The starting design was an 87-residue helical minibinder that lay with its third helix against small ribosomal subunit protein eS1 from Candidatus Micrarchaeota. All structures and binding effects described here were predicted by computation, and none was measured.

Target sequence: MAGKKKTKVVDKWKLKKWYSVTAPALFENRELCEILSSDEKNLINRIIKRSLAELGIGMASQLSMFTYLNFRIIDVKGTTASTALIGHEISPSYLKTFARRGKSLIHEVLDVKTKDGVEVRVKLIVITDSKVSENTKRNIRAAVKEETRKIAETMKFDEFMGELIYGKFSSKLFNRLKQITKIKRVEVRKSEKKEVFA

Starting binder sequence: SEDDDTEEEREKADAKIEKEALAASLKYVKENPGKKYTKEAYEIMSKELKKIAKKYLGKDFEDLSEEGKFLFYGLLWKFNLLVVENQ

Predicted starting complex, target first:
């Protein structure tokens, strides 16, 4: 049972404080959550996951309820913990609704570098309209890699994240891939910033 | 076909919305140098972007498709980036 280990390393007589965990300036520094802790060191590097719906920056829609942003606590000042956006992902349970019999499901993982030098691991799903050959899958994978890298290098990290989340990237990729074969769906299932720690 | 024509019309409307939204965002930043209050800016630009969307799509925000609403939030994302970069 892992849930109690953290409290055991903290001085027991020390008063617990409520810490307000805030999103970056991109999100108007809105509060993501509150955490009760006796030691601010326990907060640093923690990941806070919130859906677009929970953040109030999307409509109550299927996609906004199942699209999550990942934030890492990077600093604590007083009782305020600040975060950085480190990625996004679509809920695995929602992803399962995409699969259809008689189609090829293509998973692609690639690393790209944004205009401002940030490395991002992008994980994609491509669903064809029918089953396709391995040669066709190879062509699709190559096109995904080429197009994703080309788009990423024209944008700073935060711009690229907006492109991935709000569907413009998926639409651009869909239009490129339909030149190869008939495509049913293209989705970015996850993005991960390659972080550099001191 | 009519489906192709409709898709072309929507793409043209989206391009006009994106262009006008960028112009409005840049105007706001130029007129409000160094402002740090992004919540006020967000609300002001949200109203402006809804007007722009209605101008080209003919619908109130609440009646937009999921794609239309995602376009709107994508434009707000870009606006917020401009404000943060110019603080």
């Amino acid at each position: 049972m892992a849930g109690k280990k953290k409290t055991k390393v903290v001085d027991k007589w020390k008063l617990k404080k409520w810490y307000s965990v805030t999103a970056p300036a991109l999100f108007e520094n809105r509060e993501l959550c509150e955490i009760l802790s006796s030691d601010e060191k326990n907060l640093i590097n923690r990941i806070i996951k919130r859906s677009l719906a929970e953040l109030g920056i999307g409509m109550a829609s299927q996609l906004s309820m199942f699209t999550y942003l990942n934030f890492r606590i990077i600093d604590v000042k007083g009782t305020t913990a600040s975060t950085a956006l480190i990625g996004h992902e679509i809920s695995p349970s929602y992803l399962k609704t995409f699969a259809r019999r008689g189609k090829s499901l293509i998973h692609e993982v690639l690393d790209v570098k944004t205009k401002d030098g940030v490395e991002v691991r992008v994980k994609l799903i491509v669903i064809t309209d029918s089953k396709v050959s391995e040669n066709t899958k190879r062509n699709i994978r190559a096109a995904v890699k080429e197009e994703t890298r080309k788009i990423a290098e024209t944008m700073k990290f935060d711009e690229f994240m907006g492109e991935l989340i709000y569907g413009k990237f998926s639409s651009k990729l869909f239009n490129r891939l339909k030149q190869i074969t008939k495509i049913k769906r293209v989705e970015v299932r996850k993005s991960e910033k390659k972080e550099v720690f001191a | 076909s009519e489906d192709d024509d409709t898709e072309e019309e929507r793409e043209k409307a989206d391009a006009k919305i994106e262009k006008e939204a960028l112009a409005a965002s840049l105007k706001y930043v130029k007129e409000n140098p160094g402002k740090k209050y992004t919540k006020e800016a967000y609300e002001i630009m949200s109203k402006e972007l809804k007007k722009i969307a209605k101008k080209y799509l003919g619908k109130d925000f609440e009646d937009l498709s999921e794609e239309g609403k995602f376009l709107f939030y994508g434009l707000l994302w870009k606006f917020n980036l401009l404000v943060v970069e110019n603080q």

At the centre of the interface, binder W77 nestled among target L26, F27, L85, M161, G162, I165 and Y166, and hydrogen-bonded to the backbone of target D158. Binder F70, Y73 and L81 extended this largely nonpolar face along helix 3, with polar contacts around its edges. Each mutant was compared with the parent sequence, meaning the best design up to that point, and only improvements were carried forward.

## Mutant 1: Y73->K

With Y73->K, predicted affinity decreased sharply. The tyrosine had rested against target I57, G58 and Y166, spanning a loop and a helix. The mutant could not be placed reliably on the target, but a flexible, charged lysine was probably a poor substitute for a broad ring on this uncharged surface.

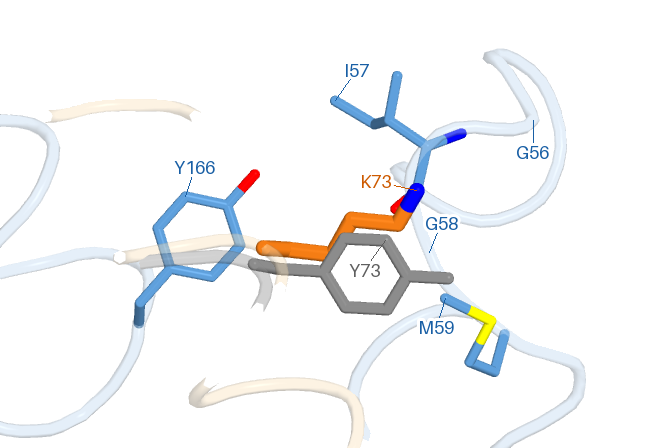
Binder Y73->K near target I57, G58, M59 and Y166, with the old side chain in gray, the new one in orange and target residues in blue. These views use one predicted model apiece and draw its polar contacts as dashes; the text follows the consensus of the predictions, so the two can differ.

## Mutant 2: N80->H

The N80->H mutant was predicted to bind worse. In helix 3, the asparagine had formed hydrogen bonds with target E28 and the backbone of target L26. No dependable model of the new complex emerged, although the larger histidine ring may have been difficult to fit beside this loop.

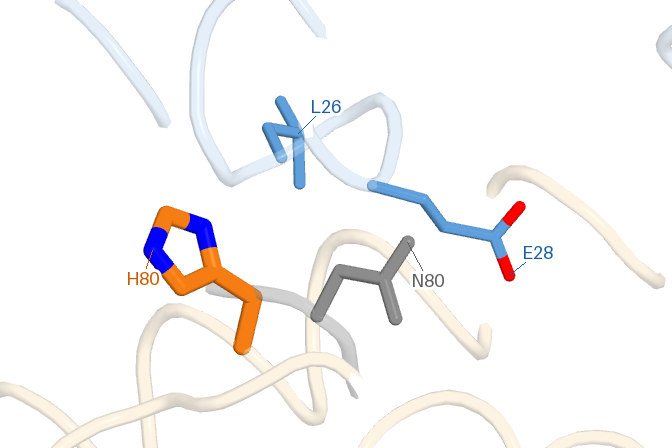
Binder N80->H beside target L26 and E28.

## Mutant 3: E66->H, Y73->M, E85->M

Combining E66->H, Y73->M and E85->M in helix 3 gave a mutant inferior by the score. Binder E66 had hydrogen-bonded to target S61, while binder E85 had sat near the like charge of target E159. Any relief of that repulsion was apparently outweighed, perhaps by loss of the Y73 ring, but the new contacts were uncertain.

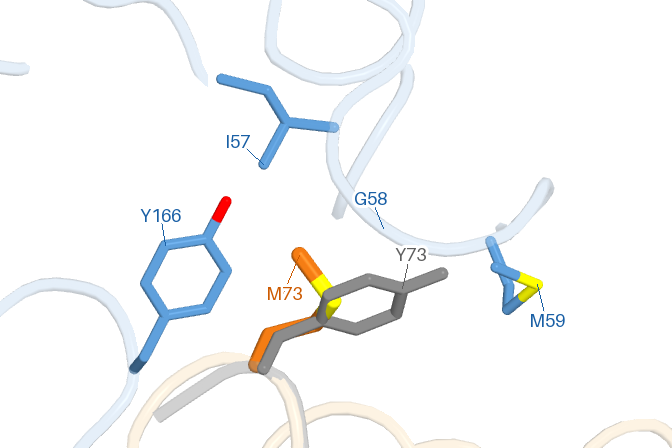
Binder Y73->M with target I57, G58, M59 and Y166.

## Mutant 4: K39->R, F70->W, V84->Y

Together, K39->R, F70->W and V84->Y were expected to reduce affinity. Binder K39, in helix 2, had only grazed target E28. In helix 3, F70 had leaned on target L63 and Y166, and V84 on target A25. All the replacements were larger, making crowding plausible, though there was no reliable pose to confirm it.

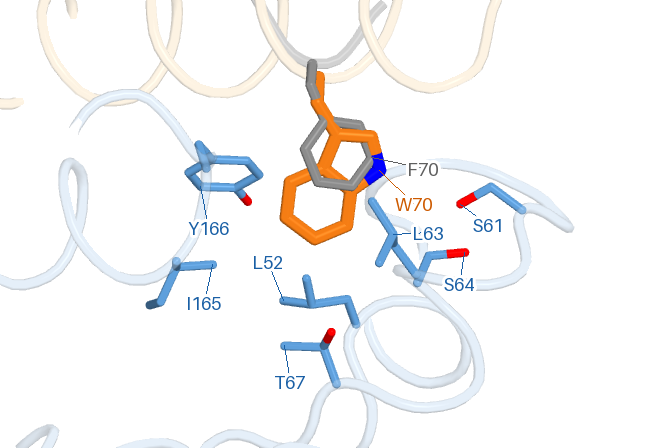
Binder F70->W among target S61, L63, I165 and Y166.

## Mutant 5: K39->Y, V84->F

Predicted affinity decreased with K39->Y and V84->F, and the binding geometry was unresolved. An aromatic ring had again replaced the compact valine beside target A25. That suggested limited room there, but binder position 39 had changed both times as well.

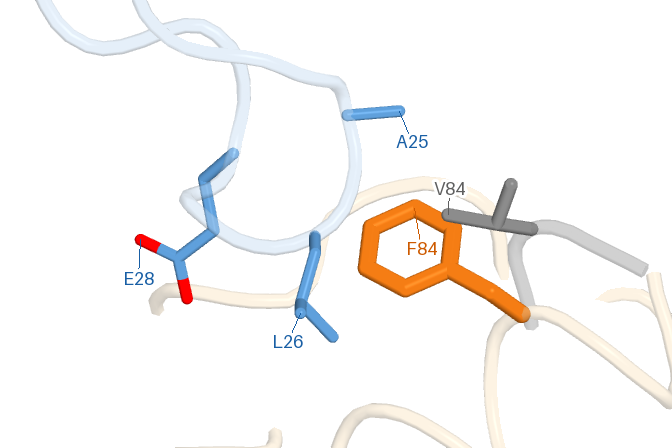
Binder V84->F near target A25, L26 and E28.

## Mutant 6: Y73->I, L81->K

The mutant carrying Y73->I and L81->K was predicted to bind far worse. Binder L81 had lain against target L26, D158 and E159. Lysine might have seemed a match for those acidic neighbours, yet no convincing complex formed in the model. Giving up both the leucine's nonpolar surface and the Y73 ring was a likely cause.

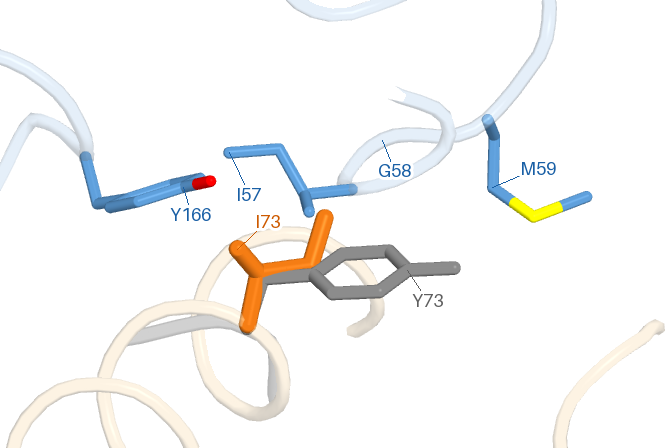
Binder Y73->I, laid onto the parent's pose, with target I57, G58, M59 and Y166.

## Mutant 7: L71->D

L71->D left predicted affinity essentially unchanged and was not kept. This helix 3 leucine had no persistent target contact, and aspartate merely brushed target Y166 and K168. Binder Y42, K69 and Y73 lost their respective contacts with target E28, M59 and I57, suggesting that these particular contacts were dispensable.

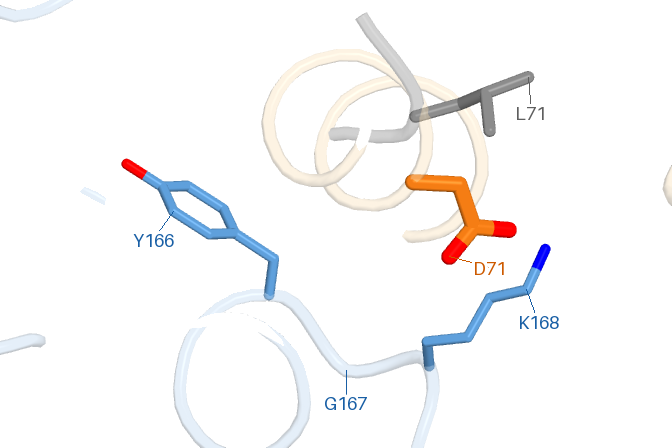
Binder L71->D near target Y166, G167 and K168.

## Mutant 8: F61->I, Y73->V, N80->E

F61->I, Y73->V and N80->E produced a mutant far inferior by the score. Binder F61, in a loop, had made no lasting contact with the target. Although the new arrangement was uncertain, valine probably could not span the surface that Y73 had covered, and glutamate at position 80 may have repelled target E28.

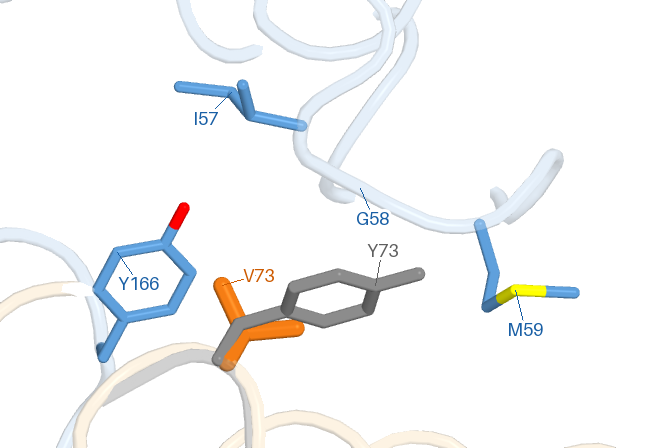
Binder Y73->V, superimposed on the parent's pose, beside target I57, G58, M59 and Y166.

## Mutant 9: E66->R, G74->K

The pair E66->R and G74->K was expected to reduce affinity greatly. The first reversed the charge of the hydrogen-bonding partner of target S61. The second put a long side chain where a helix 3 glycine had skimmed target Y166, possibly obstructing close approach. With no trustworthy pose, neither could be singled out.

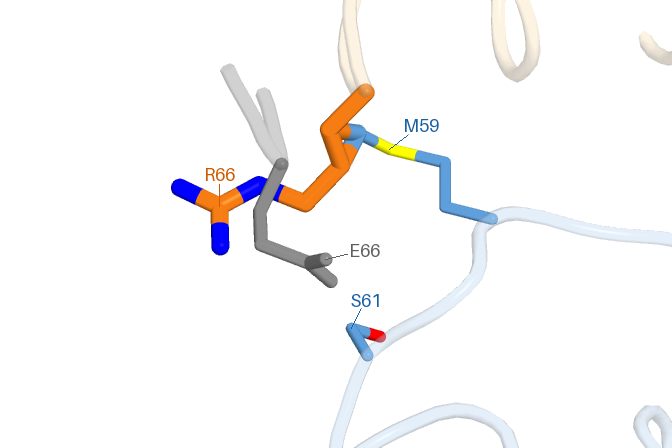
Binder E66->R near target M59 and S61.

## Mutant 10: F70->M

F70->M increased predicted affinity, and this mutant became the parent sequence. Methionine retained the phenylalanine's contacts with target L63 and Y166, while binder K69 lost its contact with target M59, and binder Y73 with target I57. The contacts alone did not explain the gain, though a flexible nonpolar chain may have fitted the patch more comfortably than a rigid ring.

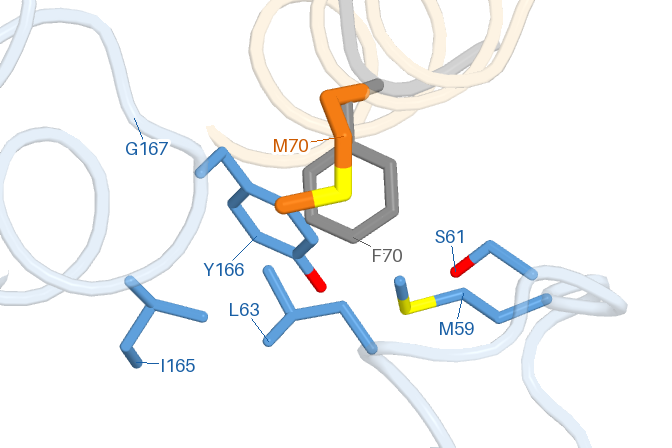
Binder F70->M among target M59, L63, I165 and Y166.

## Mutant 11: Y42->M, M70->L, L81->H

A large decrease in predicted affinity followed Y42->M, M70->L and L81->H. Binder Y42 had been in only faint contact with target E28, so the helix 3 mutations were the likelier causes. Branched leucine may have fitted poorly against target L63 and Y166, or polar histidine against target L26. The modelled complex was too uncertain to decide.

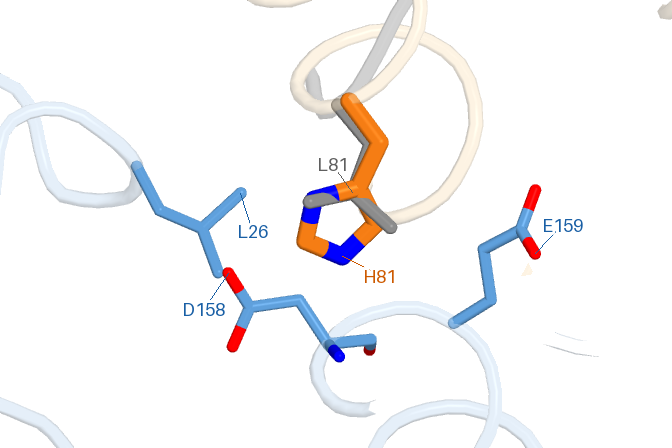
Binder L81->H, laid onto the parent's pose, with target L26, D158 and E159.

## Mutant 12: E18->L, K78->H

With E18->L and K78->H, the design was predicted to bind much worse. Binder E18 in helix 1 had formed a salt bridge with target K168, and binder K78 in helix 3 another with target E163. The mutant had no well-defined pose, plausibly because neither leucine nor a mostly neutral histidine could preserve those charge pairs.

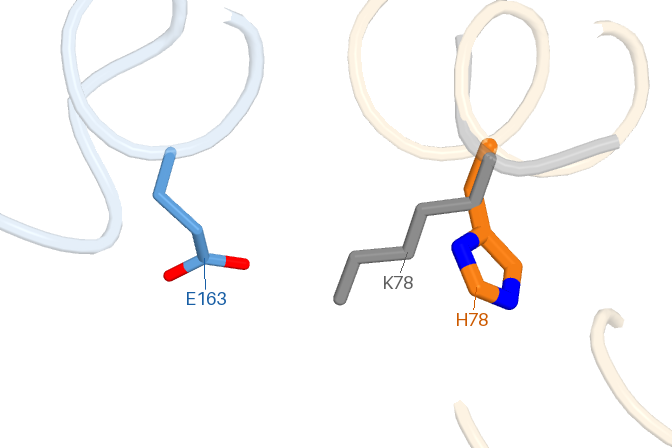
Binder K78->H, superimposed on the parent's pose, near target E163.

## Mutant 13: D5->M, L26->E, Y42->R

The binder mutations D5->M, L26->E and Y42->R were together expected to enhance affinity, and all entered the parent sequence. Binder positions 5, in a loop, and 26, in helix 1, had no stable target contact before or after. In helix 2, arginine replaced the tyrosine's glancing contact with close packing and a salt bridge to target E28. This was the most plausible source of the gain, despite the nearby positive charge of target R30, but it was not tested alone.

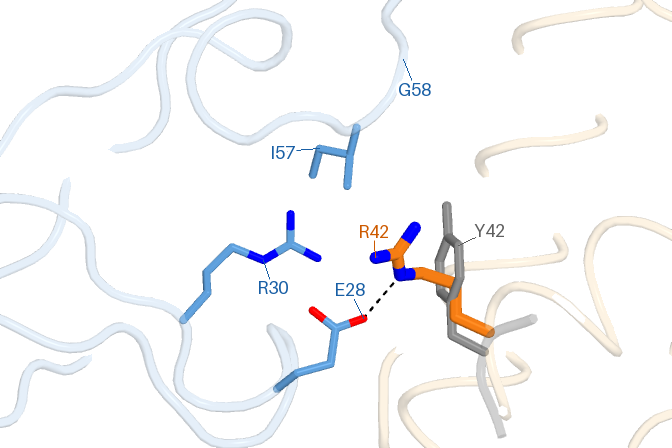
Binder Y42->R with target E28, R30, I57 and G58.

## Mutant 14: E7->D, K69->L, W77->Y

The mutant with E7->D, K69->L and W77->Y was comparable by the score and was not retained. Binder position 7, in helix 1, lost a salt bridge to target K178, while position 69 traded a hydrogen bond to the backbone of target A60 for nonpolar contact with target M59. Tyrosine at position 77 no longer reached target L85, M161 or I165, but it still met L26, F27, G162 and Y166 and hydrogen-bonded to the D158 backbone. It thus appeared to preserve much of the tryptophan's role.

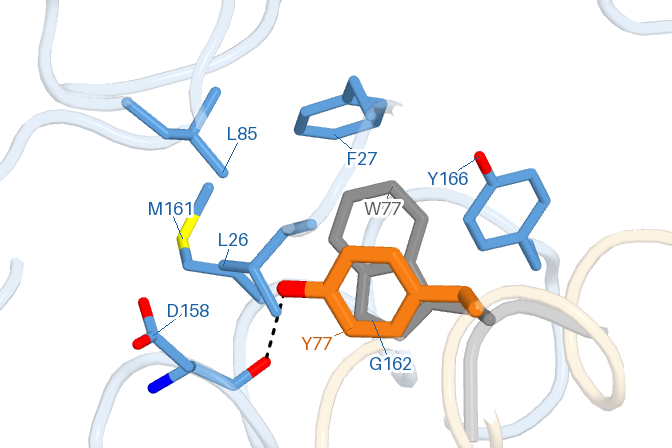
Binder W77->Y among target L26, F27, L85, D158, M161, G162 and Y166.

## Mutant 15: V84->I

Predicted affinity stayed about level with V84->I, so the parent sequence kept valine. Isoleucine reached target L26 as well as A25, but this added contact near the end of helix 3 brought no evident benefit.

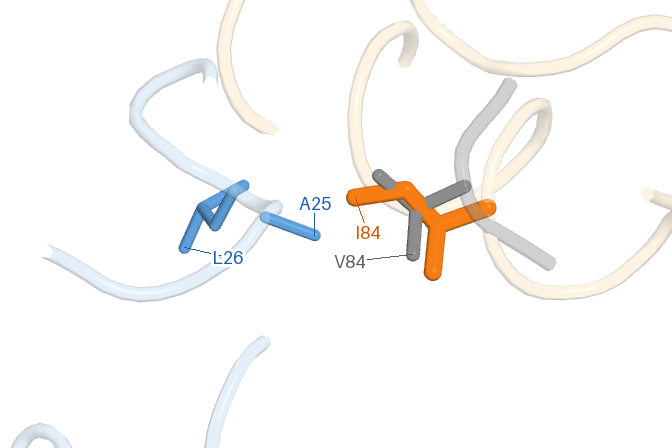
Binder V84->I beside target A25 and L26.

## Mutant 16: E11->Q, N80->A

E11->Q with N80->A was superior by the score, and both mutations were kept. Binder position 11, in helix 1, gave up a marginal contact with target N175. By this stage N80 only brushed target L26, as did alanine. Binder W77 gained contact with target L69, whereas binder E18 lost its salt bridge to target K168, and binder Y37 and E66 lost hydrogen bonds to target E28 and the Q62 backbone, respectively. Small, helix-favoring alanine may have helped helix 3 settle, although the two mutations were not separated.

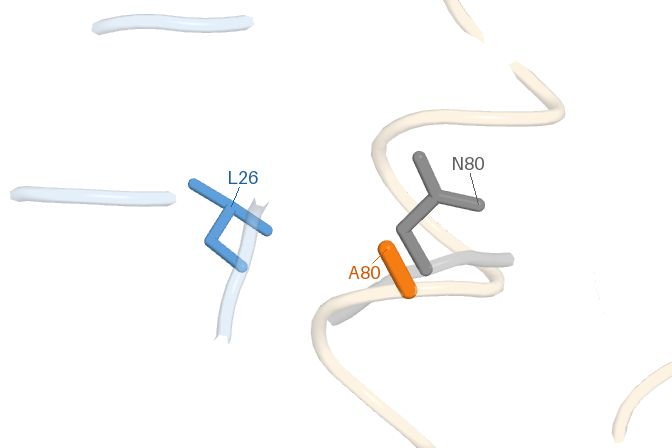
Binder N80->A beside target L26.

## The final design

Mutant 16 was the best design overall and was predicted to bind far better than the start. It carried D5->M, E11->Q, L26->E, Y42->R, F70->M and N80->A, and its interface was modelled with confidence.

Final binder sequence: SEDDMTEEERQKADAKIEKEALAASEKYVKENPGKKYTKEAREIMSKELKKIAKKYLGKDFEDLSEEGKMLFYGLLWKFALLVVENQ

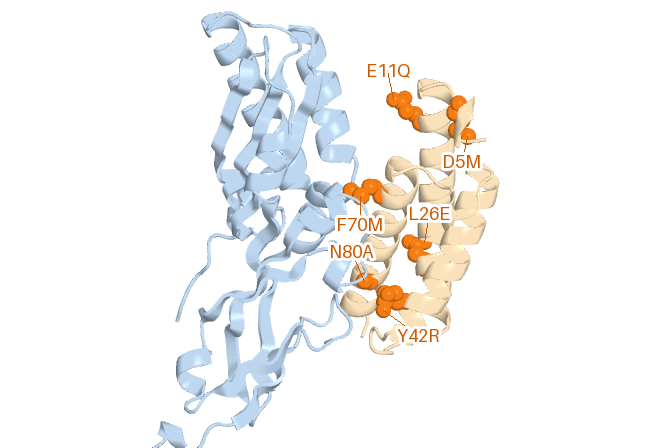
The whole final complex, with the target in pale blue, the binder in pale orange and side chains that differ from the start as orange spheres.

## What the predictions favored

The predictions favored a helix presenting a largely nonpolar face to the surface around target L26 and Y166. Its centre was a hydrogen-bonding aromatic at binder position 77, where tryptophan was retained and tyrosine was tolerated in one combination. Around it, the preferred binder residues were tyrosine at 73 against target I57, G58, M59 and Y166, flexible methionine at 70 against target M59 and Y166, and leucine at 81 against target L26, D158 and E159. Small alanine suited position 80, and either valine or isoleucine suited 84.

At the rim, the favored design paired opposite charges, binder R42 with target E28 and binder D14 with target K168, while binder Y37 rested on target L26 and E28. The clearest things to avoid were lysine at binder position 73 and histidine at 80, each of which lowered predicted affinity alone. Combined mutants also argued, less directly, against aliphatic replacements at 73, glutamate at 80, polar or charged residues at 81, aromatic rings at 84, basic residues at 66 and 74, and removing the charges at 18 and 78 together.